User: The target is flagellar protein FlgN from Acetobacter.

Target sequence: MSAALSKQEGLILRSFQKVCRVLEKENDFLAELKFQKITDLLPSKQKEIAALEAALVERAKMLAASGQEHTPLPPDVEKAAQDFKAMIATNQVRLQQAIETQNSVIQLILEAAQESVTGYAASGHYVQDHRAQGAMTLRSDV

Starting antibody Fv, each chain numbered sequentially: VH: QVQLVESGPGRVKPSQTLSLTCTVSGDSGNYLGVSYNWIRQPAGKELEWIGRILSPEVTSYNPSLKSRVTISVDRSKNEFSLTLNSVTAADTAVYFCGRWNELFNEYYWGQGTLVTVSS VL: AIQMTQSPSTLSASVGDRVTITCRASQDVYKKLAWYQQKPGKAPKLLIYDATSLQSGVPTRFSGSGSGTEFTLTISSLQPDDFASYYCQQKYSPYTFGRGTKVEIK

All structures and binding effects here are computational predictions, not experimental measurements.

What happens with heavy p.Leu103Phe and light p.Tyr92Ile?

Advisor: Predicted binding is far weaker, so the start remains the reference, the best design so far. There, heavy Leu103 in CDR-H3 rests against target Phe16 and Ala81, and light Tyr92 in CDR-L3 against target Pro72. The variant has no reliable pose, and neither swap can be blamed individually.

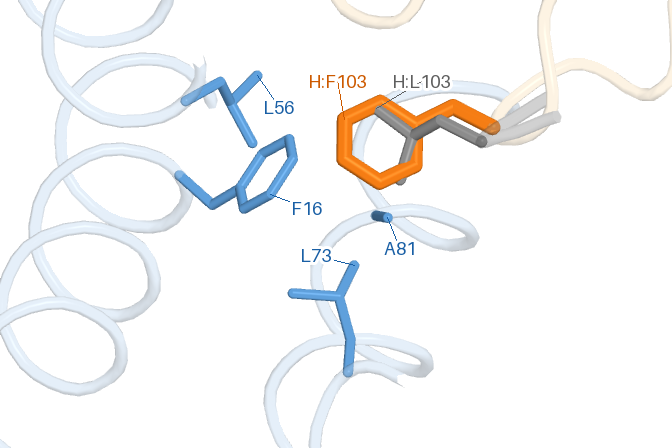
Heavy p.Leu103Phe overlaid on the earlier pose, with the old side chain gray, the new orange, and target Phe16, Leu56, Leu73 and Ala81 blue. In every panel, a dashed line is a polar contact in that particular model; the text follows the consensus of the predictions, so the two can differ.

User: And heavy p.Leu54Tyr?

Advisor: This swap is predicted to boost binding, and the variant becomes the reference. Leucine at this CDR-H2 position only grazes target Ala60, whereas tyrosine lies against both Val57 and Ala60. Its broad ring probably covers more of this nonpolar helical patch.

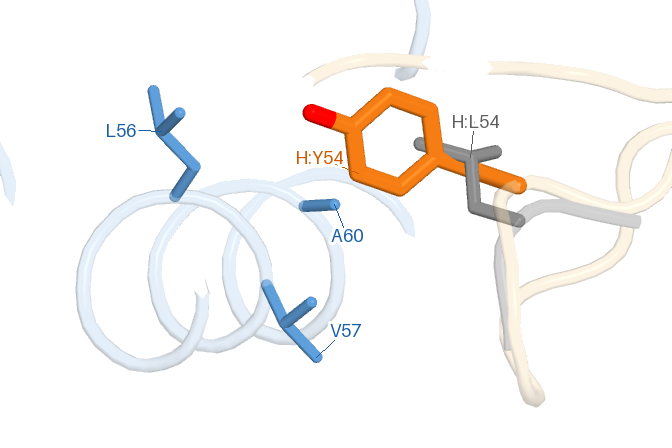
Heavy p.Leu54Tyr beside target Leu56, Val57 and Ala60.

User: What about heavy p.Leu32Phe?

Advisor: Predicted affinity decreases, so leucine stays. From CDR-H1 it contacts target Leu52, Glu53 and Phe84, and phenylalanine adds Ile49 and Leu56. Those gains don't explain the decline, though the rigid ring may fit awkwardly.

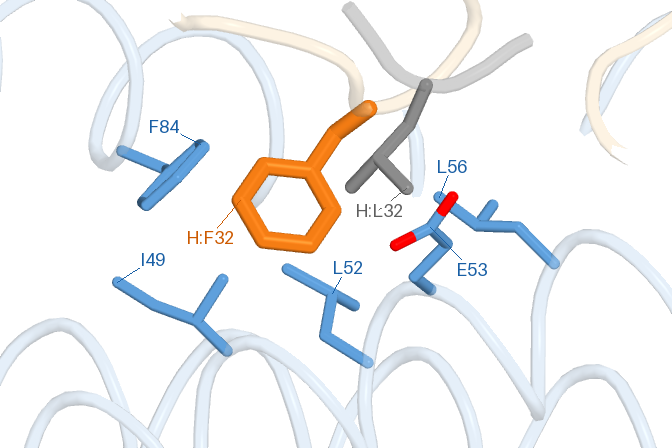
Heavy p.Leu32Phe among target Ile49, Leu52, Glu53, Leu56 and Phe84.

User: How does heavy p.Ser60Gln fare?

Advisor: It is predicted to be very harmful and is dropped. The small CDR-H2 serine sits against Glu69 in a target loop. Glutamine may be too long for that space, but the variant cannot be placed reliably enough to tell.

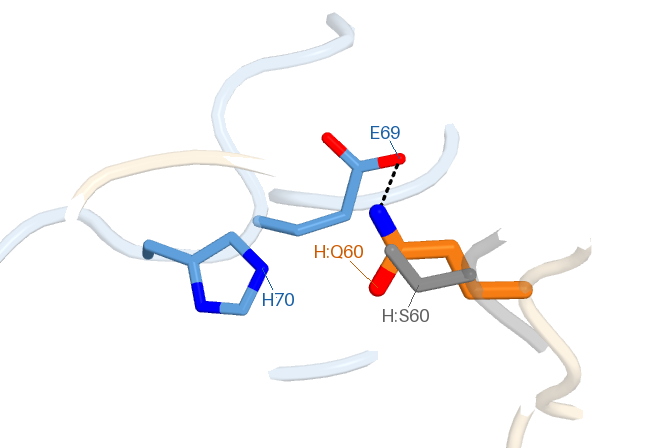
Heavy p.Ser60Gln near target Glu69 and His70.

User: What does heavy p.Asn30Phe do?

Advisor: It is predicted to diminish binding, and the reference stands. The CDR-H1 asparagine brushes target Asp141, while phenylalanine reaches Phe84, Ile88 and Val142, and heavy Leu32 gains target Leu56. However, heavy Arg52 and Leu103 lose hydrogen bonds to target Glu69 and Gln82, respectively, and heavy Glu57 loses its packing against target Lys61. These losses may outweigh the added hydrophobic contact.

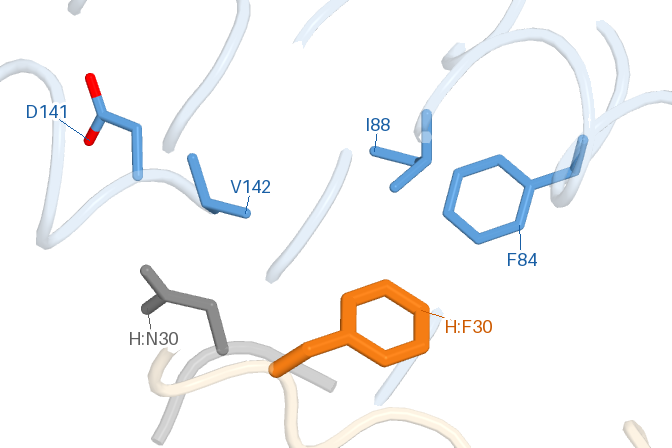
Heavy p.Asn30Phe with target Phe84, Ile88, Asp141 and Val142.

User: And heavy p.Asn30Gln with heavy p.Phe104Leu?

Advisor: Predicted binding is weaker, so neither is kept. Glutamine only skims the target. In CDR-H3, leucine preserves phenylalanine's contacts with target Ala81, Phe84 and Lys85, including a backbone hydrogen bond to Lys85. It might fill the site less fully, but the swaps' effects cannot be separated.

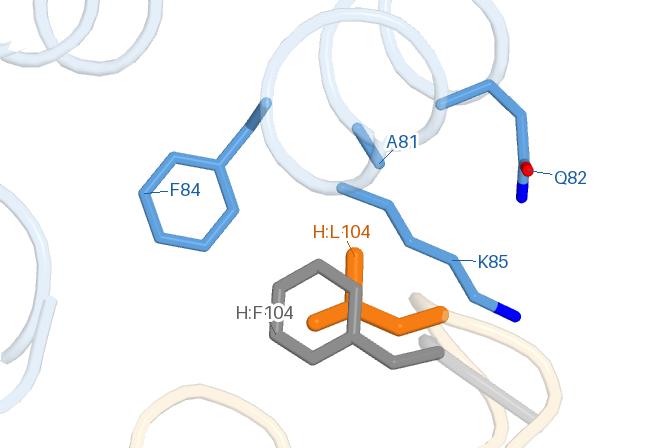
Heavy p.Phe104Leu beside target Ala81, Gln82, Phe84 and Lys85.

User: What about heavy p.Leu32Ile with light p.Pro94Ala?

Advisor: Predicted affinity increases, making this the reference. Isoleucine keeps leucine's contacts with target Leu52, Glu53 and Phe84. In CDR-L3, proline hardly meets target His70, while alanine forms a backbone hydrogen bond to it. Removing proline frees a backbone NH, which may help, though either swap could contribute. Meanwhile, heavy Tyr54 loses contact with target Val57.

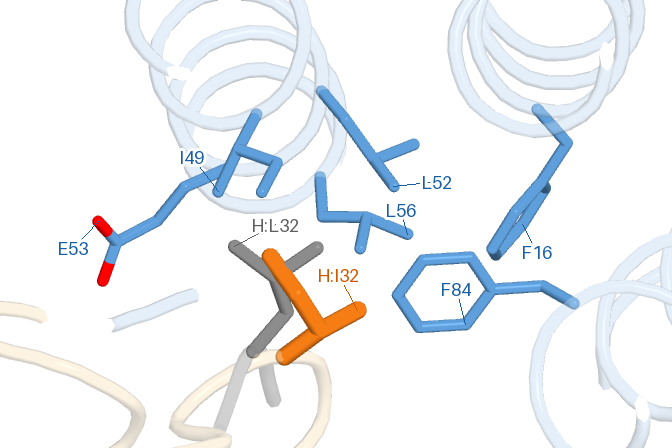
Heavy p.Leu32Ile among target Phe16, Ile49, Leu52, Glu53, Leu56 and Phe84.

User: How about heavy p.Asn105His?

Advisor: It is predicted to be harmless but brings no gain and is left out. The CDR-H3 asparagine has no lasting target contact, and histidine merely brushes target Gln82. Heavy Tyr54 regains target Val57 while heavy Arg52 loses its hydrogen bond to target Glu69, possibly an even trade.

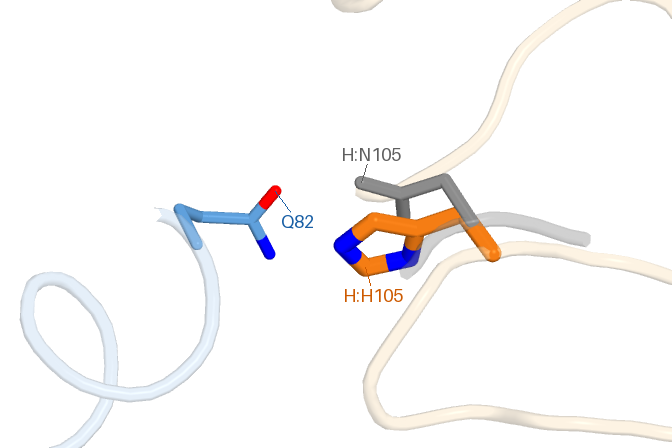
Heavy p.Asn105His near target Gln82.

User: What follows from heavy p.Ile32Met and heavy p.Ser60Asn?

Advisor: Predicted affinity decreases sharply, so the reference holds. The pose shifts, and flexible methionine trades target Phe84 for Leu56, while asparagine still meets target Glu69. Together with the glutamine variant, this suggests heavy position 60 prefers a small residue, although methionine could also be responsible.

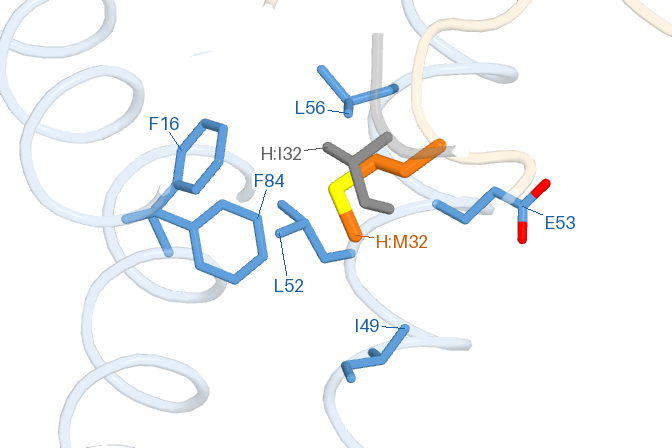
Heavy p.Ile32Met among target Phe16, Ile49, Leu52, Glu53, Leu56 and Phe84.

User: And heavy p.Ser55Gly with light p.Lys32Asn?

Advisor: The pair is predicted to be helpful and joins the reference. Glycine gives up the CDR-H2 serine's hydrogen bond to target Glu53. In CDR-L1, lysine's contact with target Pro72 and salt bridge to Glu78 give way to asparagine resting against His70.

Elsewhere, heavy Tyr31 and Ile32 gain target Ile49, and heavy Arg52 forms a salt bridge with target Glu69. Heavy Ser60 loses its packing against Glu69, and light Ala94 and Tyr95 release target His70. The smaller side chains may let the loops settle more favorably, but neither swap is tested alone.

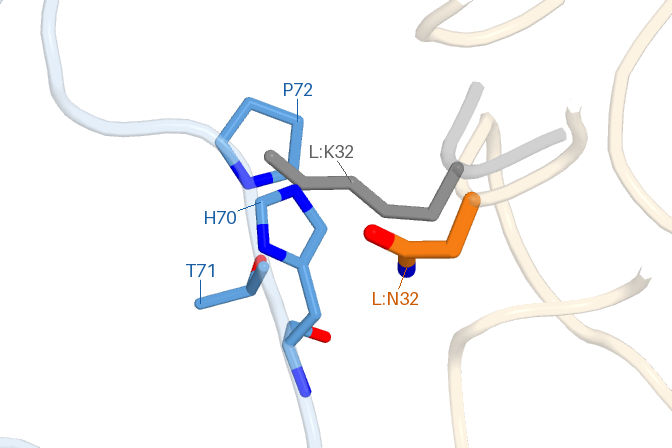
Light p.Lys32Asn near target His70, Thr71 and Pro72, with the old binder overlaid on the new pose.

User: What about heavy p.Ser28Gln and light p.Tyr95His?

Advisor: Predicted binding is about the same, and neither is adopted. In CDR-H1, glutamine turns serine's faint contact with target Gln92 into packing and a backbone hydrogen bond. In CDR-L3, histidine lies against target Glu69 as tyrosine does. The added contact brings no evident net benefit.

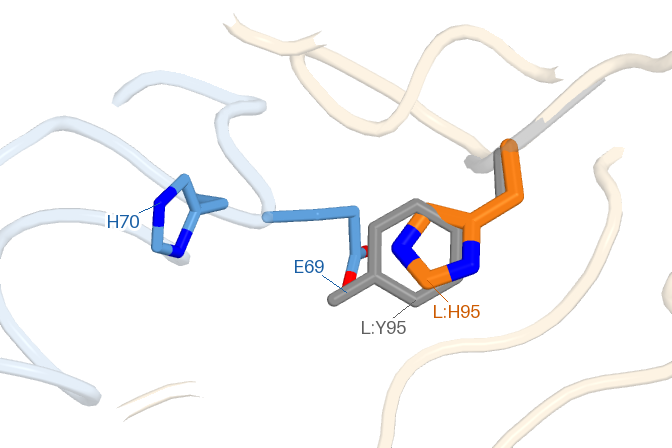
Light p.Tyr95His beside target Glu69 and His70.

User: And light p.Tyr95Asn?

Advisor: Predicted affinity holds steady, as does the reference. The shorter asparagine scarcely reaches target Glu69, suggesting that the ring's contact there contributes little.

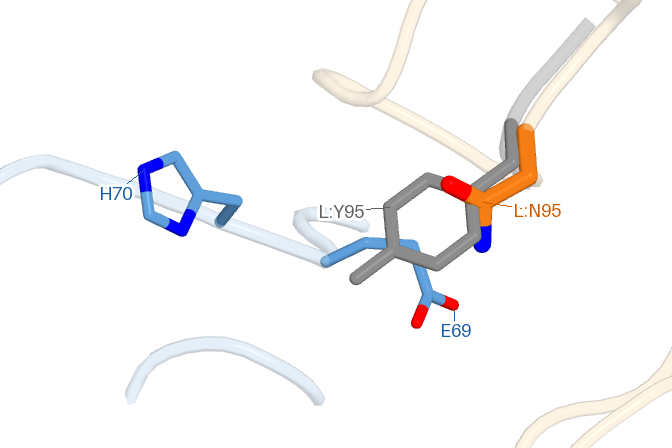
Light p.Tyr95Asn beside target Glu69 and His70.

User: How do light p.Asn32Ser and light p.Lys91Tyr fare?

Advisor: They are predicted to be neutral together and are not kept. Serine replaces asparagine's packing against target His70 with a hydrogen bond, while tyrosine in CDR-L3 replaces lysine's backbone hydrogen bond to His70 with packing. Light Tyr92 gains hydrogen bonds to target Gln68 and His70. This target loop seems to accept alternative arrangements.

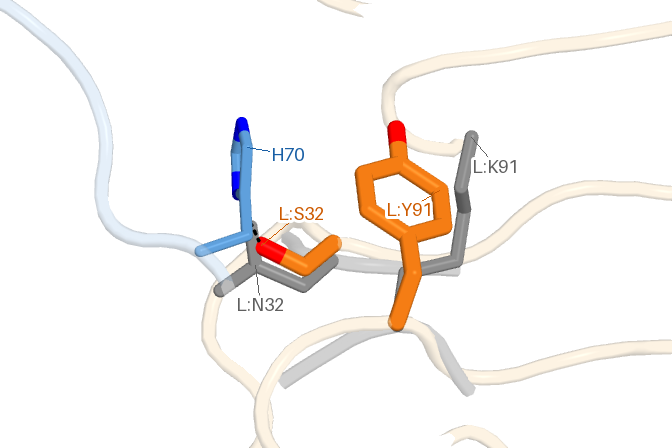
Light p.Asn32Ser and p.Lys91Tyr around target His70, with the old binder overlaid on the new pose.

User: What happens with heavy p.Tyr54Ile and heavy p.Glu106Trp?

Advisor: They are predicted to diminish binding and are discarded. Isoleucine keeps target Ala60 but misses Val57. In CDR-H3, tryptophan exchanges glutamate's salt bridge with target Lys85 for packing and a hydrogen bond at Asp141. The pose shifts, bringing heavy Asp27 near the likewise negative target Asp141 and separating heavy Tyr31 and Glu57 from target Ile49 and Val57. Lost packing and poorer charge pairing may both matter.

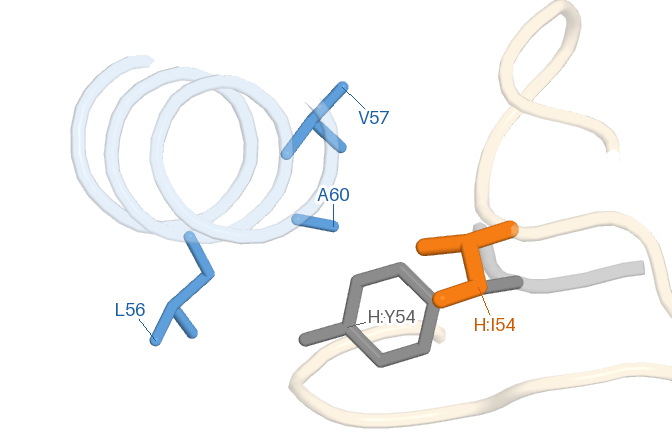
Heavy p.Tyr54Ile beside target Leu56, Val57 and Ala60.

User: And light p.Lys91Arg with light p.Tyr95Asn?

Advisor: Predicted binding is essentially unchanged, so the reference stays. Arginine retains the positive charge but loses the backbone hydrogen bond to target His70, and both new residues only graze target Glu69. The original contacts appear dispensable.

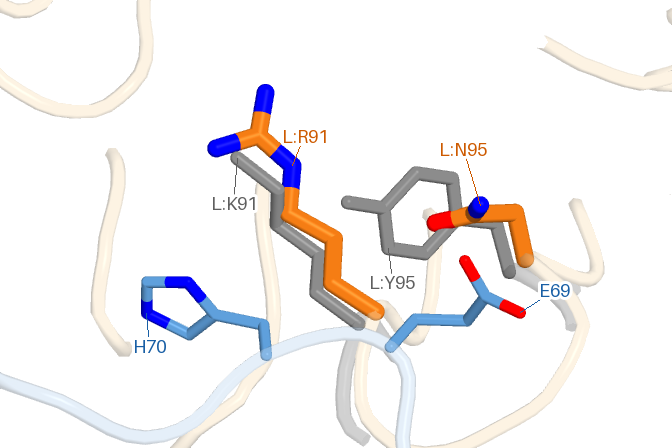
Light p.Lys91Arg and p.Tyr95Asn near target Glu69 and His70.

User: Which design is best overall?

Advisor: The one carrying heavy p.Leu32Ile, p.Leu54Tyr and p.Ser55Gly with light p.Lys32Asn and p.Pro94Ala. Its predicted binding is far stronger than the start's, and its interface is modelled with confidence.

Its sequence: VH: QVQLVESGPGRVKPSQTLSLTCTVSGDSGNYIGVSYNWIRQPAGKELEWIGRIYGPEVTSYNPSLKSRVTISVDRSKNEFSLTLNSVTAADTAVYFCGRWNELFNEYYWGQGTLVTVSS VL: AIQMTQSPSTLSASVGDRVTITCRASQDVYKNLAWYQQKPGKAPKLLIYDATSLQSGVPTRFSGSGSGTEFTLTISSLQPDDFASYYCQQKYSAYTFGRGTKVEIK

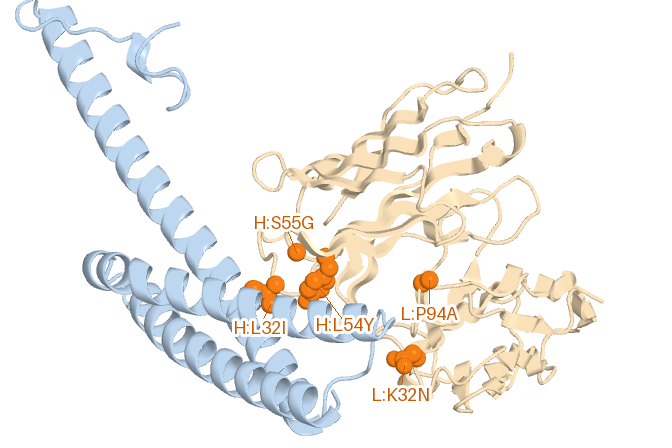
The whole final complex, with the target pale blue, the binder pale orange and side chains that differ from the start as orange spheres.

User: What does this target want from a binder?

Advisor: The predictions favor well-fitted hydrophobic side chains against its helices: a branched aliphatic residue at heavy 32 for target Ile49, Leu52 and Phe84, and tyrosine at heavy 54 for target Val57 and Ala60. They also favor keeping heavy Leu103 and Phe104 against target Phe16, Ala81 and Phe84, though that evidence comes from paired swaps.

Complementary charges surround this core in the model, with heavy Arg52, Glu57, Arg75 and Glu106 pairing with target Glu69, Lys61, Glu53 and Lys85, respectively, although none is tested alone. Light positions 32, 91 and 95 meet the target loop around Glu69 and His70 and appear to tolerate several polar or aromatic side chains.

The predictions argue against phenylalanine at heavy 30 or 32, enlarging heavy Ser60, and assuming that more contacts mean a better fit.